# Editing an antibody Fv against an Amphi-Trp domain-containing protein

The starting design was an antibody Fv set against the strands and loops of an Amphi-Trp domain-containing protein.

Target sequence: MKEMAEESFIREGKGKLKVTIEGNDDKLETTINGSLKSVEEVAEMLGVNVENGRIEAVVDGVKVRMERGRLEMEFENGDRMTIERA

Starting design: VH: QVQLQQSGPRLVRPSQTLSLTCAISGDSVSNDDYYWSWIRQSPSRGLEWLGRTYFSSRWKNDYAVSVKSRITVNPDTSRNQFTLQLNSVTPEDTALYYCARSYHDFFTPEEVFEYWGQGTLVTVSS VL: QSALTQPASVSGSPGQSITISCTGTSSVVGYLDYVSWYQQHPDKAPKVLLYELDERPSGVSSRFSGSKSGNTASLTISGLQAEDQADYHCSSLDDNDKEVFGGGTKLTVL

All structures and binding outcomes here were computed, not measured. Numbering runs sequentially along each chain, and antibody residues are labelled heavy-chain or light-chain.

In CDR-H3, heavy-chain F106 and F107 lay across the target's strands. In CDR-H2, heavy-chain R58 and K60 formed salt bridges with target D79 and E74, respectively. Light-chain D33 paired with target R54, and light-chain D97 with target R65 and R70.

## Trial 1: heavy-chain T108Y, light-chain D97W

Together, these edits were expected to help binding, and the variant became the baseline, the best design so far. Light-chain W97 traded the aspartate's salt bridges for packing against target R65, M66, E67, R70 and E72, plausibly also relieving repulsion from E72. Heavy-chain Y108 grazed target R65, whereas threonine had made no lasting contact. Neither edit was tested alone.

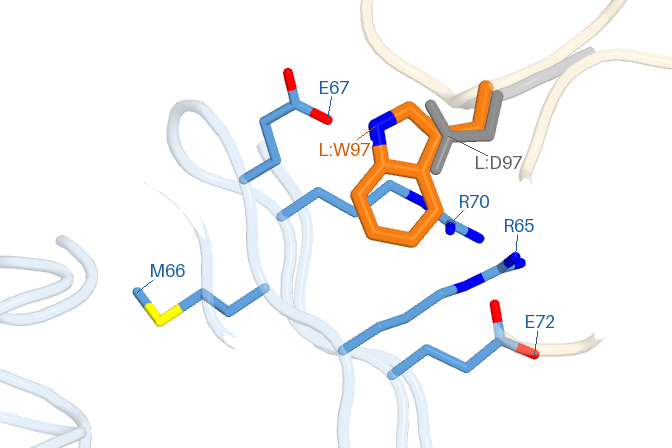
Light-chain D97W beside target R65, M66, E67, R70 and E72 (blue), with the old side chain (gray) overlaid on the pose of the new (orange). Throughout, dashed lines are the polar contacts of just the one model drawn; the description keeps to bonds found in a majority of the models.

## Trial 2: heavy-chain F106W, light-chain Y31D

This pair was expected to hurt greatly and was dropped. Heavy-chain F106 had rested on target K63–R65 and E72–E74, and light-chain Y31 on target E67 and R68. The variant could not be placed reliably, so crowding by tryptophan and loss of tyrosine packing remained conjectures.

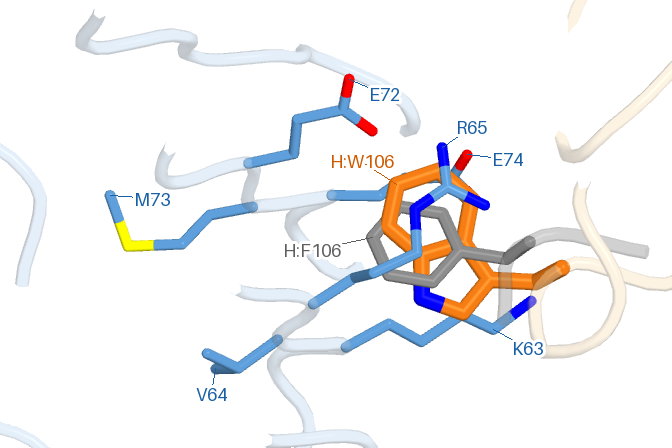
Heavy-chain F106W with target K63–R65 and E72–E74.

## Trial 3: heavy-chain F107T, light-chain N96V

The edits were expected to hurt severely, and the baseline stood. Heavy-chain F107 had covered target E56, A57, V58 and K63, while light-chain N96 only brushed the target. No dependable pose emerged, but threonine may have been too small for that partly hydrophobic patch.

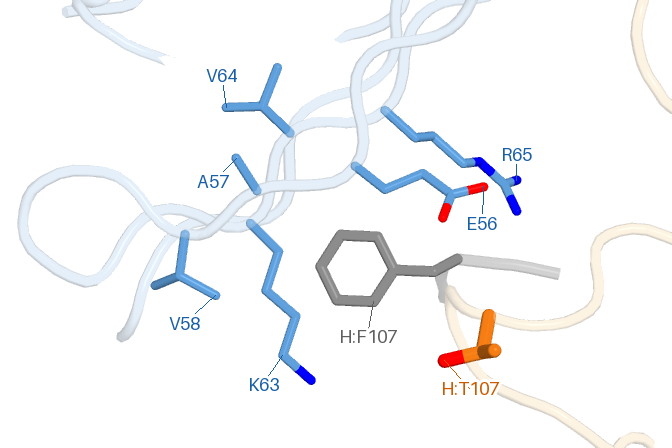
Heavy-chain F107T, overlaid on the earlier pose, with target E56–V58 and K63–R65.

## Trial 4: heavy-chain S57N and Y108A, light-chain Y31L

Expected to hurt, this combination was set aside. Heavy-chain N57 and A108 touched the target only lightly, like their predecessors. Light-chain L31 lost the tyrosine's packing against target E67 and R68, a plausible cause that the trial did not isolate.

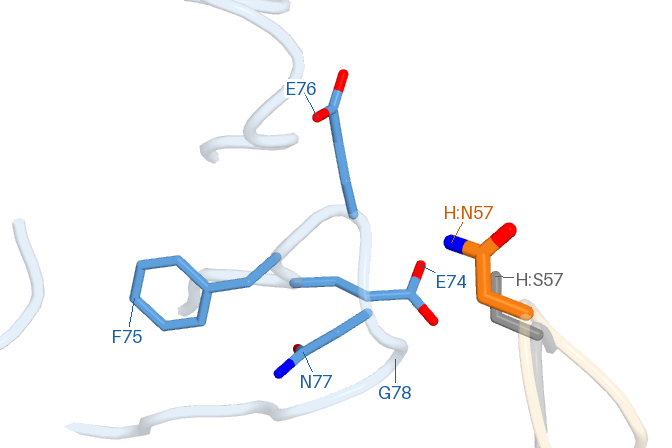
Heavy-chain S57N beside target E74–G78.

## Trial 5: heavy-chain R58N and F106L, light-chain N96Q

These edits were expected to hurt badly and were discarded. Heavy-chain R58 had paired with target D79 and hydrogen-bonded to the backbone of E22, G23 and G78. Asparagine lacks its charge and reach, and leucine lacks the flat face of heavy-chain F106. Light-chain N96 had been peripheral. Without a trustworthy pose, the cause stayed unresolved.

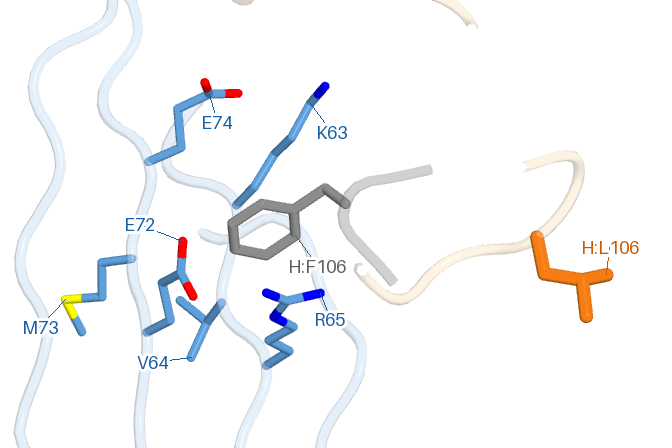
Heavy-chain F106L, overlaid on the earlier pose, with target K63–R65 and E72–E74.

## Trial 6: heavy-chain Y54G and K60S, light-chain G30S

The baseline stayed, as this set was expected to hurt greatly. Heavy-chain Y54 had hydrogen-bonded to target R80, heavy-chain K60 had engaged target E74, G78 and R80, and light-chain G30 had skimmed target R68. The variant's placement was uncertain, perhaps because the shortened side chains dismantled a polar network.

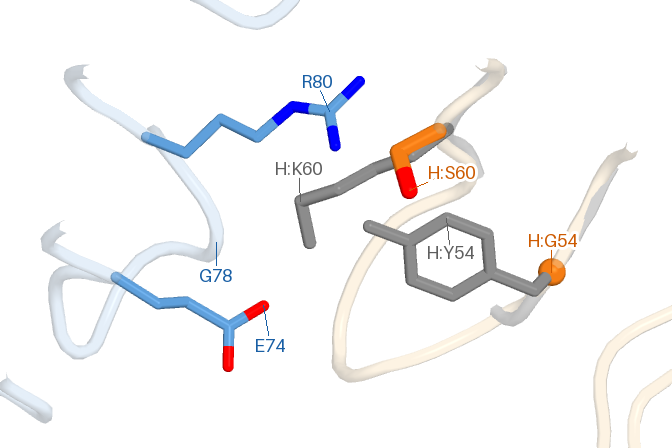
Heavy-chain K60S and Y54G, overlaid on the earlier pose, with target E74, G78 and R80.

## Trial 7: light-chain D33Y

This single edit was expected to hurt and was not kept. Light-chain D33 had no persistent contact in this baseline. Tyrosine leaned against target R54, and light-chain W97 gained a hydrogen bond to target E67, so the contacts did not explain the result.

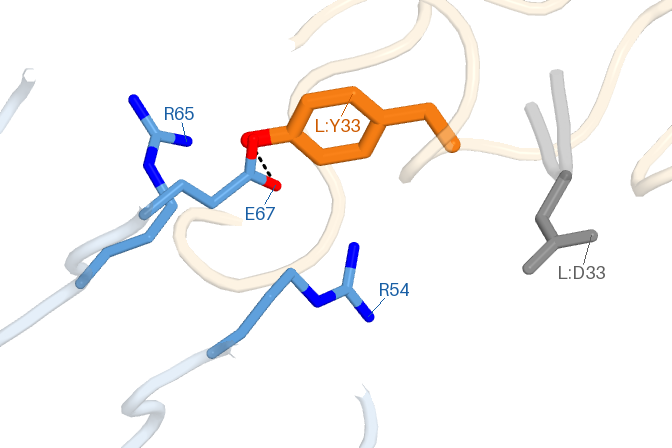
Light-chain D33Y with target R54, R65 and E67, the old binder overlaid on the new pose.

## Trial 8: heavy-chain S57L

Leucine was expected to help, and it entered the baseline. Serine had only skirted target E76–G78, whereas leucine settled against E74, E76 and G78. Its larger surface probably fitted this strand-to-loop junction better, since even glutamates offer nonpolar methylene groups. Light-chain D95 also gained a salt bridge to target R85.

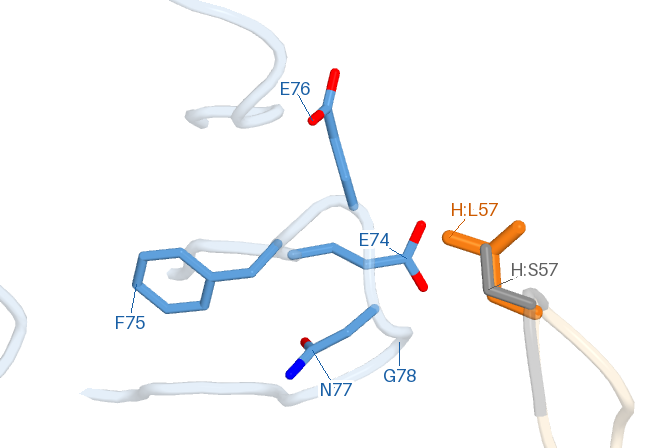
Heavy-chain S57L beside target E74–G78.

## Trial 9: heavy-chain S56R

Arginine here was expected to hurt severely and was rejected. Serine had hydrogen-bonded to target E74. Although arginine could in principle pair with that glutamate, no reliable complex was predicted, suggesting too little room for a long side chain.

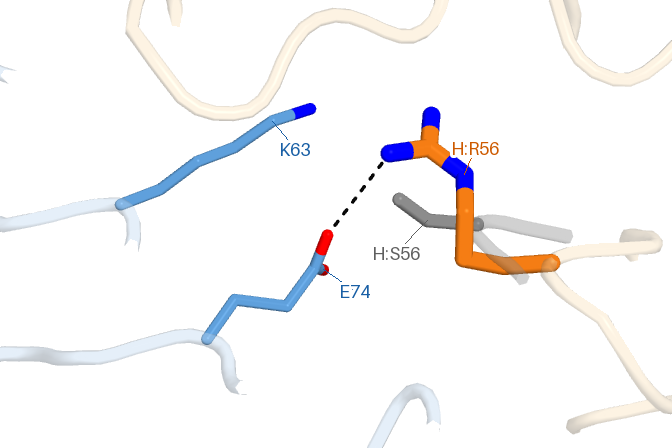
Heavy-chain S56R with target K63 and E74.

## Trial 10: heavy-chain L57H, light-chain G30H and N96Y

Jointly these edits were expected to help, and all were carried forward. Heavy-chain H57 kept only target G78 from leucine's packing but hydrogen-bonded to the E76 backbone. Light-chain H30 lay against target R68, which glycine had scarcely reached.

Light-chain Y96 exchanged a backbone hydrogen bond to target R70 for packing against E84 and a hydrogen bond to the R85 backbone. Light-chain Y34 also gained packing against target E67. Polar rings may have suited these charged surfaces, though no edit could be credited individually.

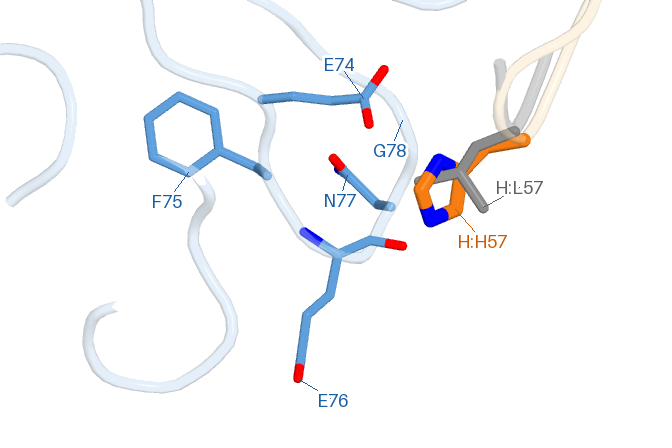
Heavy-chain L57H beside target E74–G78.

## Trial 11: light-chain D95L

On its own, this edit was expected to hurt greatly, so aspartate stayed. It had lightly touched target R68, R70 and R85, while leucine brushed only R70. Heavy-chain R58 and F107 also lost contacts. A negative charge near these arginines may have mattered even without close pairing.

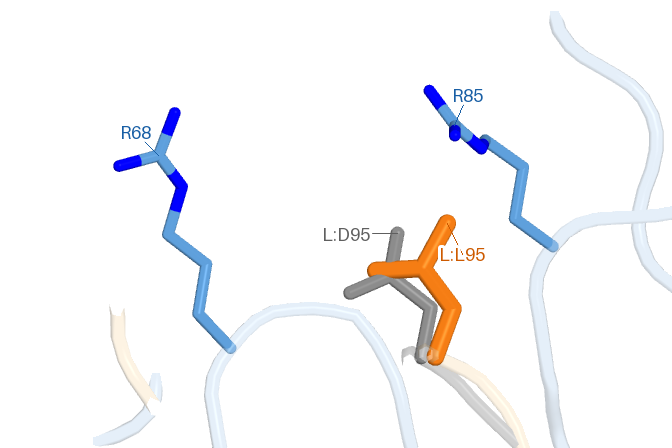
Light-chain D95L with target R68 and R85.

## Trial 12: light-chain H30M

Methionine was expected to hurt badly and was discarded. Like histidine, it rested against target R68. However, light-chain Y34 lost its hold on target E67, and light-chain Y96 its hydrogen bond to target R85. New contacts from light-chain D33 and Y34 to target R54 apparently did not compensate.

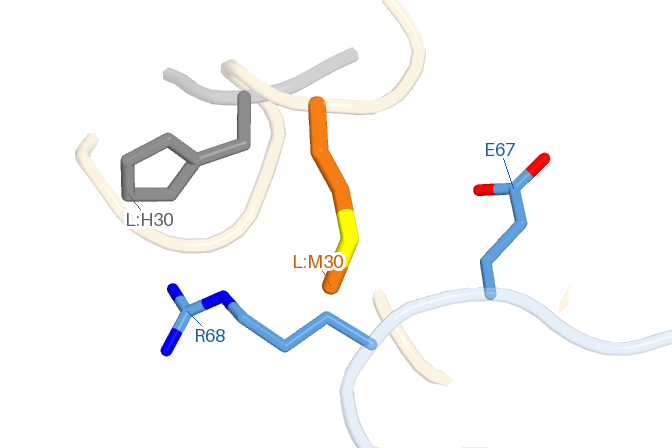
Light-chain H30M with target E67 and R68.

## Trial 13: heavy-chain S56K, light-chain W97D

Expected to hurt severely, this pair left the baseline unchanged. It replaced both the serine bonded to target E74 and the tryptophan spanning target R65–E67, R70 and E72. No credible pose resulted, and either loss could have been responsible.

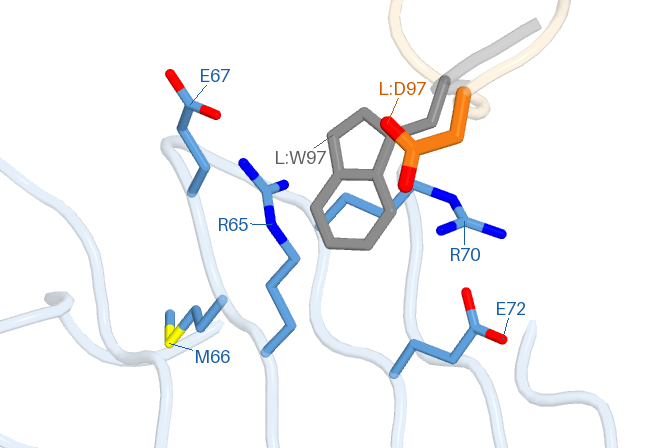
Light-chain W97D, overlaid on the earlier pose, with target R65–E67, R70 and E72.

## Trial 14: light-chain H30G and W97Y

These edits were expected to hurt greatly, and neither was retained. Glycine lost contact with target R68. Tyrosine kept packing against target R65 and R70 and hydrogen-bonded to E67, but no longer covered M66 or E72. Heavy-chain H57 and R58 also lost hydrogen bonds. Reduced coverage at either edited position may have contributed.

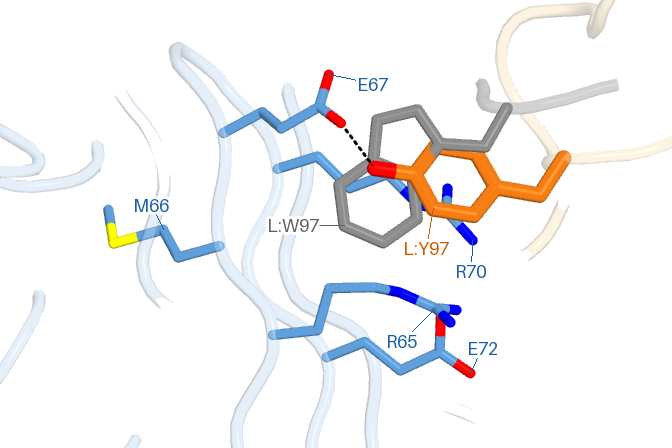
Light-chain W97Y with target R65–E67, R70 and E72.

## Trial 15: heavy-chain R58Q and K60E

The combination was expected to hurt badly and was dropped. It removed the positive partners of target D79 and E74 and introduced a negative charge. Lost attraction and added repulsion were likely causes, but the variant could not be positioned with confidence.

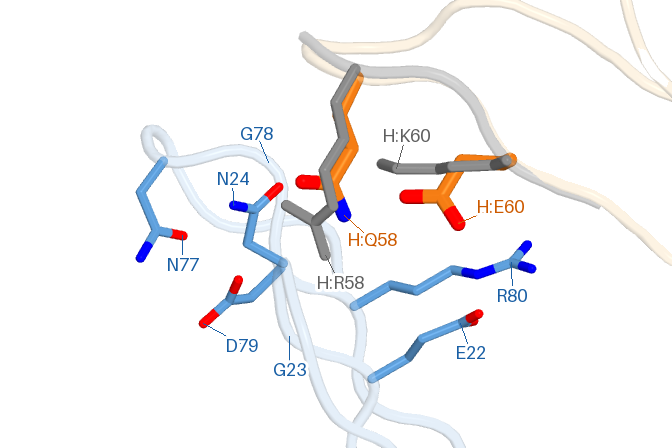
Heavy-chain R58Q and K60E, overlaid on the earlier pose, with target E22–N24 and N77–R80.

## The final design

The best design came from trial 10. It carried heavy-chain S57H and T108Y with light-chain G30H, N96Y and D97W, which together were expected to help greatly relative to the start.

Final sequence: VH: QVQLQQSGPRLVRPSQTLSLTCAISGDSVSNDDYYWSWIRQSPSRGLEWLGRTYFSHRWKNDYAVSVKSRITVNPDTSRNQFTLQLNSVTPEDTALYYCARSYHDFFYPEEVFEYWGQGTLVTVSS VL: QSALTQPASVSGSPGQSITISCTGTSSVVHYLDYVSWYQQHPDKAPKVLLYELDERPSGVSSRFSGSKSGNTASLTISGLQAEDQADYHCSSLDDYWKEVFGGGTKLTVL

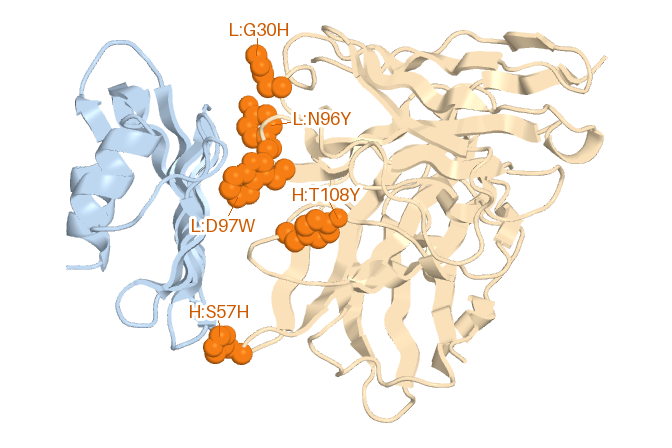
The final complex, with the target pale blue, the binder pale orange and side chains differing from the start as orange spheres.

## What this target wants from a binder

The predictions favored aromatic packing across the target's strands, supplied by heavy-chain F106 and F107 and light-chain W97. Beside it they favored positive heavy-chain R58 and K60 facing target D79 and E74, with heavy-chain Y54 hydrogen-bonding to target R80. These preferences rested on contacts and combined edits, as did those for light-chain Y31 and Y96.

Single edits favored small, polar heavy-chain S56, acidic light-chain D33 and D95, and histidine over methionine at light-chain position 30. At heavy-chain position 57, the favored side chains packed against target G78: leucine alone, or histidine alongside other edits.

The predictions argued against long cations at heavy-chain position 56, replacing the central aromatics, and removing complementary charges. Added contact was not sufficient, as variants that gained contacts with target R54 still fared worse.